Q: The target is a helix-turn-helix transcriptional regulator from Staphylococcus: MSEVIVKKEPVTLKVLRAKHNYTQAQAGAKVGVSGDVWHNWEKGKTFPNIPQLQRIEKEYDVTYNDIIFLTNNNG

The starting antibody Fv is: VH: QVQLQQPGAEVVKPGASVRLSCKASGYTFTYAAINWVKQRPGQGLEWIGNIWPSNGNTNHNEKFKSKATLTADTSSSTAYMQLSSLTSDDSAVYYCARSRFPLLGLDYWGQGTTLTVSS VL: DVQMTQSPASLSVSVGETVTITCRASENIKGYVAWYQQKQGKSPQLLVYAASRLAAGVPSRFSGSGSGTQYSLKINSLQSEDFGSYYCQHTSTVSGTFGSGTKLEIK

This is the structural model for those sequences.
């Protein structure tokens, strides 16, 4: 559906996963990664690379502006 | 709407210190870094450093490590850069800019503060 | 730190022409490149992130490309509002090295 996107509150990866009723393993599988990789993204230990971010956007119907990345690298 | 507000101008004397401010609004301040960028006339953009307000951690361009001190006040959603021992070489426009994570770059910029170090 | 070598330093072109600006990194930076436009007297604005993705509101005449150590910004069919300075940046959580800039001037 090609429409003007109504601005919405950004969400964490954990919240995005919970909206789909996915486990971390299921969420990871949708974008070609393990549940442990998805877990580390949720914790901010690692980040998606460019292809992985594109898969998240496609499979979860979001843009990067809709996602909050919580990071251990908060300094 | 994300905004980074900076004072437009500061005039200071050589040898003094100045603290430049960057007030953030329109997002959760602790979810992103504030970056500081210098631009002198006839020169490009120089990255000074960043601060992660969630824990106060800072990173500096080595050139600026002794010149600039970066702090943040999460209660007021304001980042600060103190520049010390000012000389005419410090006269420049100083921008603050937000980064959320490495792929996204500096997605929002303040209007910049023009610092004039005048003898 | 990664060094970013940007070229050309300046370019004199006419409205309607196509421009390519290049940036070379001192090591493989895996697409962690952003491009900025700075119009005279204004703050920089993000044009491109992740090497090739347009920021919101950026006209489609702008495009980014590249991989490894070589990256480019292309402006098709230049408009009068496109004159100004352009910068590449290696993006990182711990640094943010800029290229030296390209001044795009009217011919």
């Amino acid at each position: 559906m090609s429409e003007v996107i109504v601005k919405k509150e950004p969400v964490t990866l954990k919240v995005l996963r919970a909206k789909h009723n996915y486990t971390q393993a299921q969420a990871g599988a949708k974008v070609g990664v393990s549940g442990d990789v998805w877990h580390n993204w949720e914790k901010g230990k690692t980040f998606p690379n460019i292809p992985q971010l594109q898969r998240i956007e496609k499979e979860y119907d979001v843009t990067y502006n809709d996602i909050i990345f919580l990071t251990n690298n908060n300094g | 709407q994300v905004q980074l507000q900076q004072p437009g101008a500061e005039v200071v004397k050589p040898g003094a210190s100045v603290r430049l401010s960057c007030k953030a609004s329109g997002y959760t301040f602790t979810y992103a870094a504030i970056n500081w960028v210098k631009q002198r006339p006839g020169q490009g953009l120089e990255w000074i450093g960043n601060i992660w307000p969630s824990n106060g951690n800072t990173n500096h361009n080595e050139k600026f490590k002794s010149k600039a001190t970066l702090t943040a006040d999460t209660s007021s959603s304001t980042a600060y850069m103190q520049l010390s021992s000012l000389t005419s070489d410090d006269s420049a426009v100083y921008y603050c800019a937000r980064s959320r994570f490495p792929l996204l770059g500096l997605d929002y910029w303040g209007q910049g503060t023009t610092l004039t170090v005048s003898s | 730190d990664v060094q970013m070598t940007q070229s050309p330093a300046s370019l004199s072109v006419s409205v309607g022409e196509t421009v390519t600006i290049t940036c070379r990194a001192s090591e493989n930076i895996k697409g962690y490149v952003a491009w900025y436009q700075q119009k005279q007297g204004k703050s920089p604005q993000l044009l491109v992130y992740a090497a090739s993705r347009l920021a919101a509101g950026v006209p489609s005449r702008f495009s980014g490309s590249g991989s490894g150590t070589q990256y480019s910004l292309k402006i098709n069919s230049l408009q009068s509002e496109d004159f100004g300075s352009y910068y590449c940046q290696h993006t990182s959580t711990v640094s943010g090295t800029f290229g030296s800039g390209t001044k795009l001037e009217i011919k």

A: All structures and binding effects here are inferred by computation, not observed.

Q: Numbering each chain sequentially, with target residues unprefixed, the first design makes heavy-chain substitutions H:N57K and H:L104W. H:N57 in CDR-H2 grazes N74 and G75; H:L104 in CDR-H3 rests against Y64. Would these strengthen the grip?

A: Yes, predicted binding strengthens greatly, making this the current lead. The pose shifts: H:K57 meets G75, H:W104 only brushes Y64, and H:R100 and H:F101 gain backbone hydrogen bonds to Y64. That reseating may explain the gain, though neither substitution is isolated.

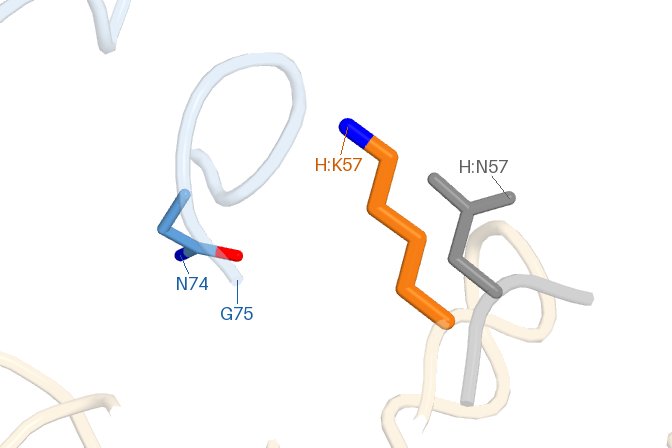
H:N57K beside N74 and G75, with the old side chain gray, the new orange and target residues blue. These views use one predicted model apiece and draw its polar contacts as dashes; a bond that most other predictions lack is treated as absent in the text.

Q: In CDR-H3, H:F101 contacts F47, T71 and N74, while H:P102 touches F47, Y64 and F69. Rate H:F101Y with H:P102L: helps, hurts, or neutral?

A: Hurts badly, by prediction. H:Y101 lies against F47, Y64 and F69, but H:L102 has no stable contact, and both new backbone bonds disappear. Proline may have been holding the loop in shape.

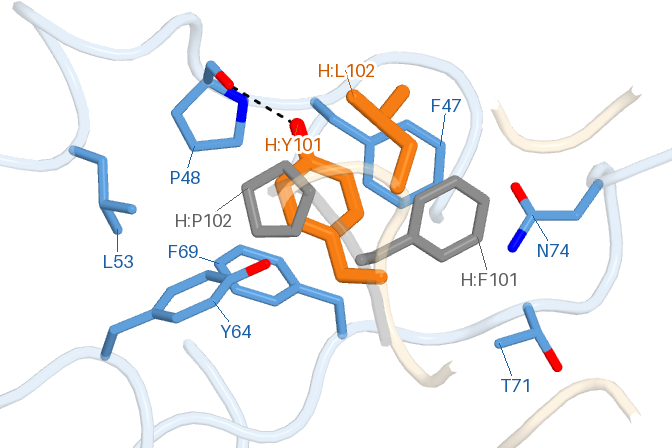
H:F101Y and H:P102L near F47, Y64 and F69.

Q: Next, H:F101P replaces that same phenylalanine, and L:Y32K replaces a light-chain CDR-L1 tyrosine resting on I50. Is binding increased, decreased, or unchanged?

A: Greatly increased in the prediction, so both join the current lead. H:P101 nestles against F47, F69 and L70, while L:K32 only skims I50. Consecutive prolines plausibly stiffen the loop against this hydrophobic patch, although the lysine may contribute.

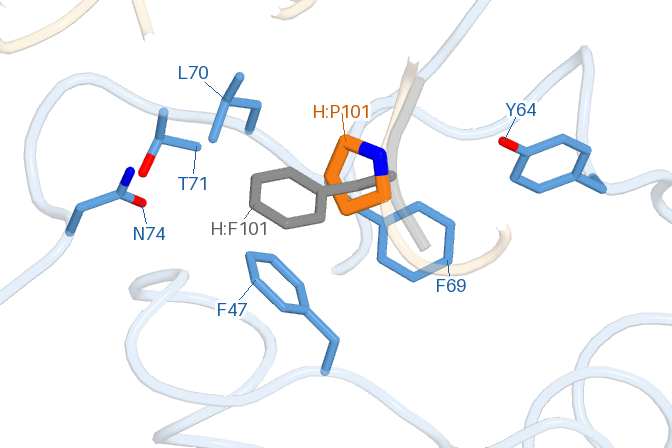
H:F101P among F47, F69 and L70.

Q: Neither H:N55 in CDR-H2 nor L:T93 in CDR-L3 consistently touches the target. Is binding worse or better with H:N55D and L:T93S?

A: Neither; predicted binding is about the same, and the current lead stays. H:D55 grazes N72 and L:S93 remains out of contact. Both probably sit too far out to matter much.

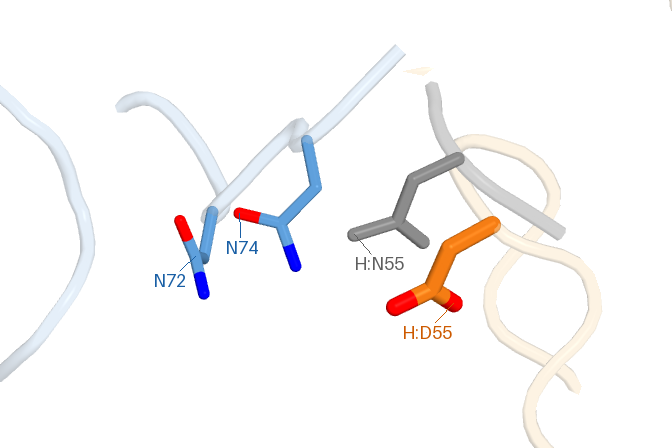
H:N55D near N72 and N74.

Q: Framework residue L:Y49 leans on Y64, and L:A50 in CDR-L2 on I50. Would L:Y49M with L:A50L strengthen the grip?

A: No, the modelled grip weakens. L:M49 leaves Y64 and just brushes I50. L:L50 still meets I50, but H:L103 loses it, and H:R100 loses its hydrogen bond to N65. The larger leucine may crowd CDR-H3.

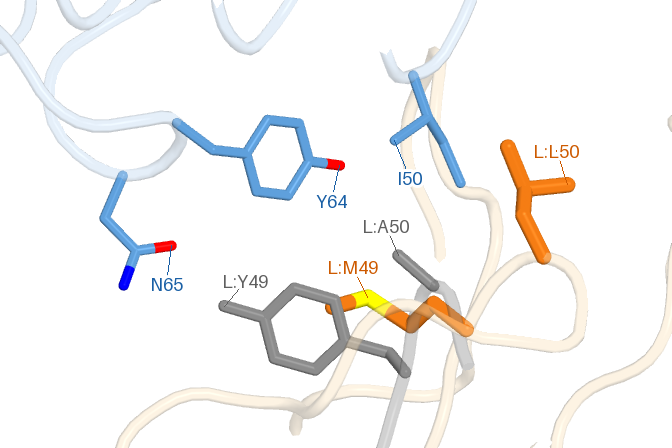
L:Y49M and L:A50L with I50, Y64 and N65.

Q: H:S54 in CDR-H2 skims T71 and N74, while H:L103 in CDR-H3 sits against I50, L53 and Y64. Does H:S54M with H:L103I help, hurt, or do neither?

A: It hurts predicted binding. H:M54 settles against T71, but H:I103 keeps only L53 and Y64. Isoleucine branches closer to the backbone than leucine, which may cost it the reach to I50.

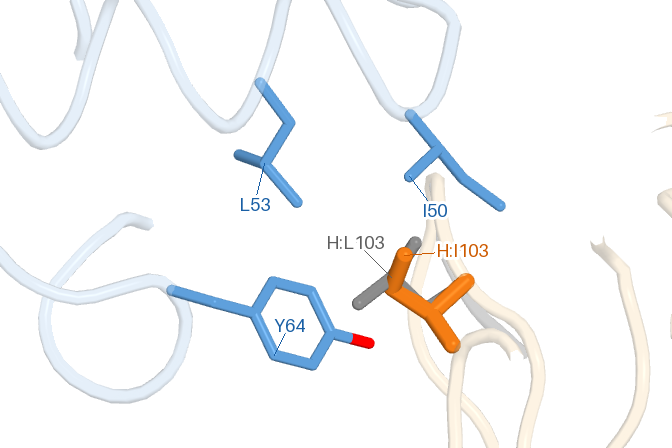
H:L103I beside I50, L53 and Y64.

Q: At those same positions, how would you classify binding with H:S54Y and H:L103V?

A: Decreased, as computed. H:Y54 reaches L70, while H:V103 retains only Y64, with H:P102 picking up L53. Valine seems too short for this hydrophobic surface, though a bulky replacement for H:S54 could also be harming both designs.

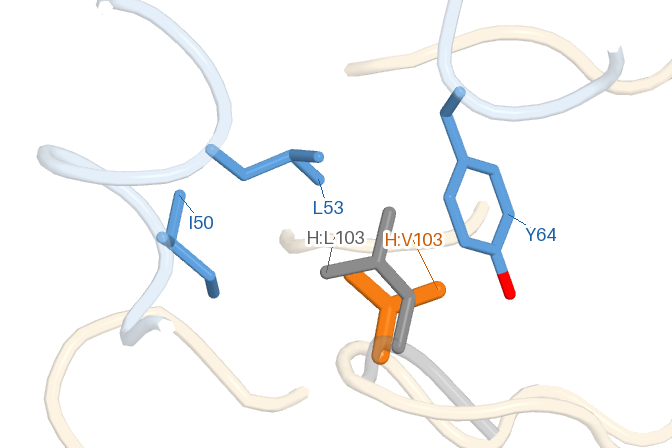
H:L103V beside I50, L53 and Y64.

Q: H:P101 covers F47, F69 and L70, and H:L103 spans I50, L53 and Y64. Is binding worse or better when H:P101L and H:L103P swap them?

A: Much worse, the prediction says. H:L101 touches F47 and T71, H:P103 only F47, and H:R100 loses a backbone bond to Y64. Proline restricts the backbone, so moving it probably reshapes the loop.

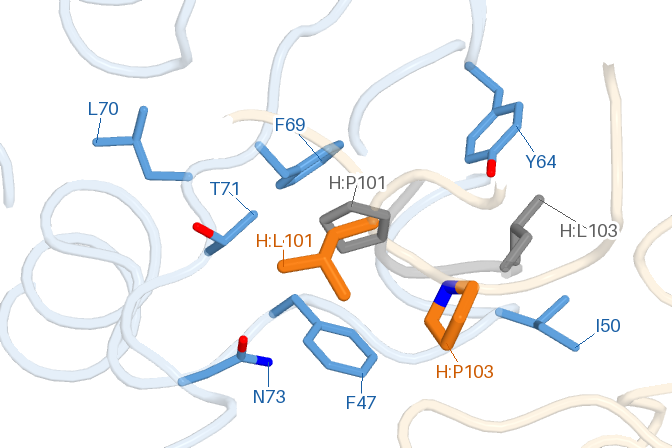
H:P101L and H:L103P around F47, I50, Y64 and F69.

Q: H:K57 now lacks a lasting contact, and L:A50 touches I50. Would the reversion H:K57N with L:A50M tighten the grip?

A: No, it is expected to loosen. H:N57 also sits free, and L:M50 keeps I50, but the bond from H:R100 to N65 disappears again. That echoes the L:A50L design and suggests limited room here.

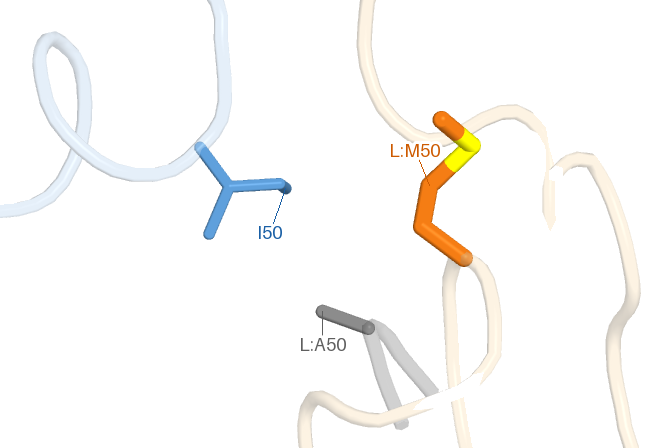
L:A50M next to I50.

Q: H:N55F changes a residue with no regular partner, and H:L103F the leucine on I50, L53 and Y64. How does this pair rate?

A: It hurts in the model. H:F55 gains N74 and H:F103 keeps the leucine's partners, yet H:R100 loses its hydrogen bond to the I67 backbone. Perhaps the larger ring nudges the loop aside.

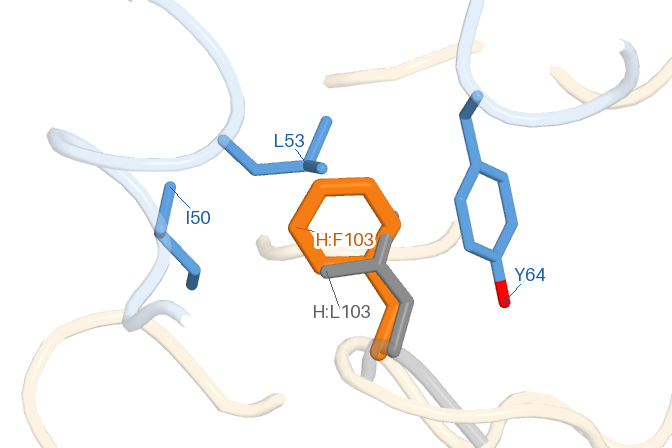
H:L103F with I50, L53 and Y64.

Q: H:T30 in CDR-H1 lightly touches L70 and N72, and L:Y49 rests on Y64. Classify binding with H:T30L and L:Y49V.

A: Roughly unchanged by prediction, so neither is kept. H:L30 makes a backbone hydrogen bond to T71, L:V49 loses contact, and H:L103 slips off I50. Either the lost contacts are dispensable or the gains offset them.

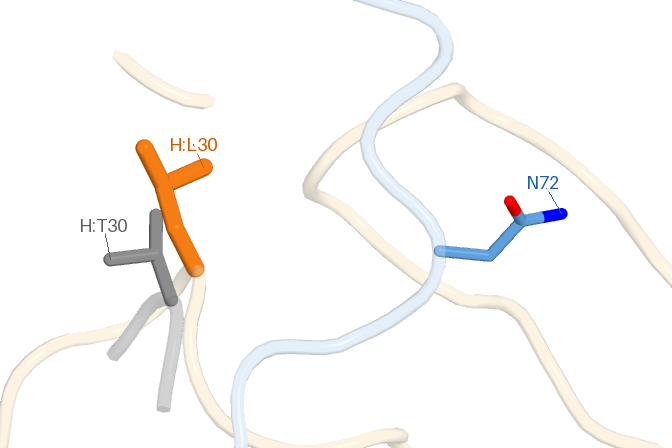
H:T30L near N72.

Q: H:A32 in CDR-H1 grazes L70, while H:P101 sits on F47, F69 and L70. Is binding worse or better with H:A32N and H:P101S?

A: It is predicted to be far worse. No reliable bound structure emerges, so contacts cannot explain it. Serine may sacrifice proline's rigidity and nonpolar surface, but the asparagine could share the blame.

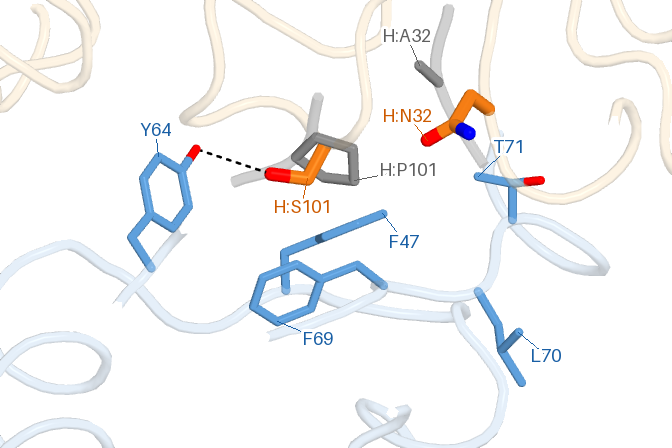
H:P101S and H:A32N near F47, F69 and L70.

Q: H:L103 and L:Y49 both touch Y64, the leucine also meeting I50 and L53. Would H:L103Y with L:Y49R strengthen the grip?

A: No, the computed grip weakens sharply. Both new residues keep those partners, but H:R100 loses its bond to N65. A hydroxyl and a charge may be costly to bury against this largely nonpolar patch.

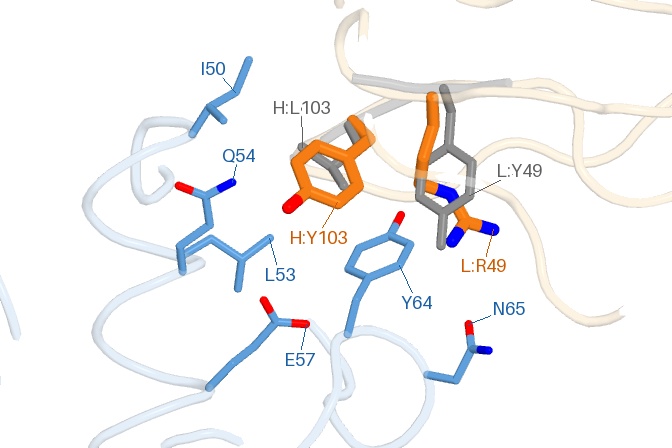
H:L103Y and L:Y49R among I50, L53 and Y64.

Q: H:R100 in CDR-H3 lies along Y64 and hydrogen-bonds with Y64, N65 and I67; H:T30 brushes L70 and N72. Rate H:T30F with H:R100Y.

A: It hurts predicted binding severely, and the complex is too uncertain to read contacts from. Tyrosine probably cannot reproduce arginine's hydrogen-bond network, though the effect of H:T30F is not separated out.

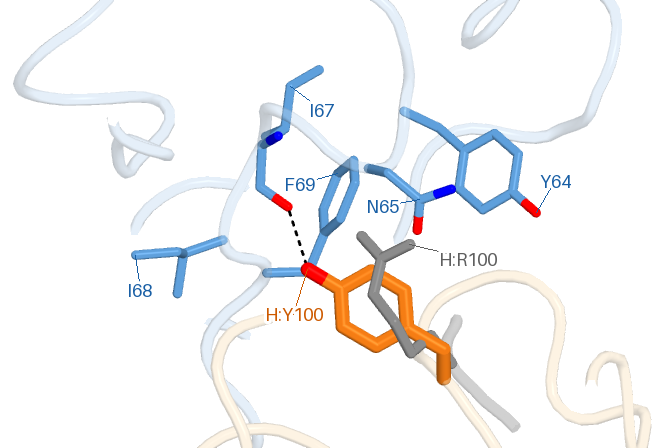
H:R100Y beside Y64, N65 and I67.

Q: H:W52 in CDR-H2 contacts F47 and L70, while L:A55 in CDR-L2 has no stable contact. With H:W52T and L:A55S, is binding increased, decreased, or unchanged?

A: Increased, by prediction, and both enter the current lead. H:T52 keeps only L70, and L:S55 stays off the target. These contacts do not explain the gain, though a smaller side chain might ease crowding near F47.

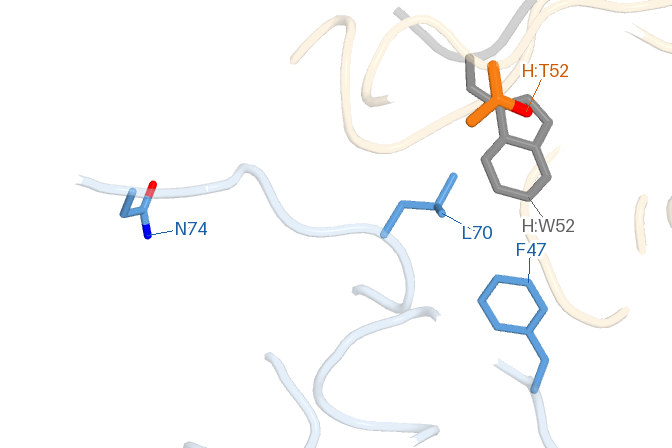
H:W52T with F47, L70 and N74.

Q: Which design is best overall?

A: That one, carrying H:W52T, H:N57K, H:F101P, H:L104W, L:Y32K and L:A55S. It is predicted to bind far better than the start, with a confidently modelled interface: VH: QVQLQQPGAEVVKPGASVRLSCKASGYTFTYAAINWVKQRPGQGLEWIGNITPSNGKTNHNEKFKSKATLTADTSSSTAYMQLSSLTSDDSAVYYCARSRPPLWGLDYWGQGTTLTVSS VL: DVQMTQSPASLSVSVGETVTITCRASENIKGKVAWYQQKQGKSPQLLVYAASRLSAGVPSRFSGSGSGTQYSLKINSLQSEDFGSYYCQHTSTVSGTFGSGTKLEIK

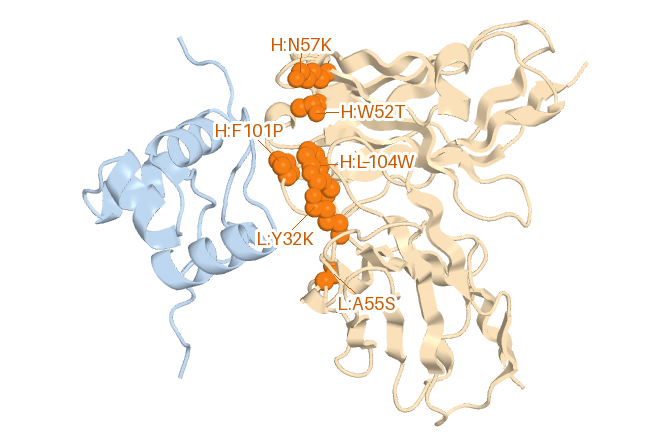
The final complex, with the target pale blue, the binder pale orange and substituted side chains as orange spheres.

Q: What does this target want from a binder?

A: The predictions favor an interface built on CDR-H3. H:R100 supplies hydrogen bonds to Y64, N65 and the I67 backbone. Rigid, nonpolar H:P101 and H:P102 together cover F47, P48, Y64, F69 and L70. Medium-sized, aliphatic H:L103 spans I50, L53 and Y64, and aromatic H:W104 ends up against F47.

Around that core, H:Y31 meets I68, compact H:T52 meets L70, H:T30 hydrogen-bonds to N72, and L:R53 forms a salt bridge with E57. L:Y49 touches Y64 but appears less essential.

The predictions disfavor replacing H:R100 or either proline, changing the shape of H:L103, or enlarging L:A50. Since the substitutions come in pairs, each of these preferences remains an inference.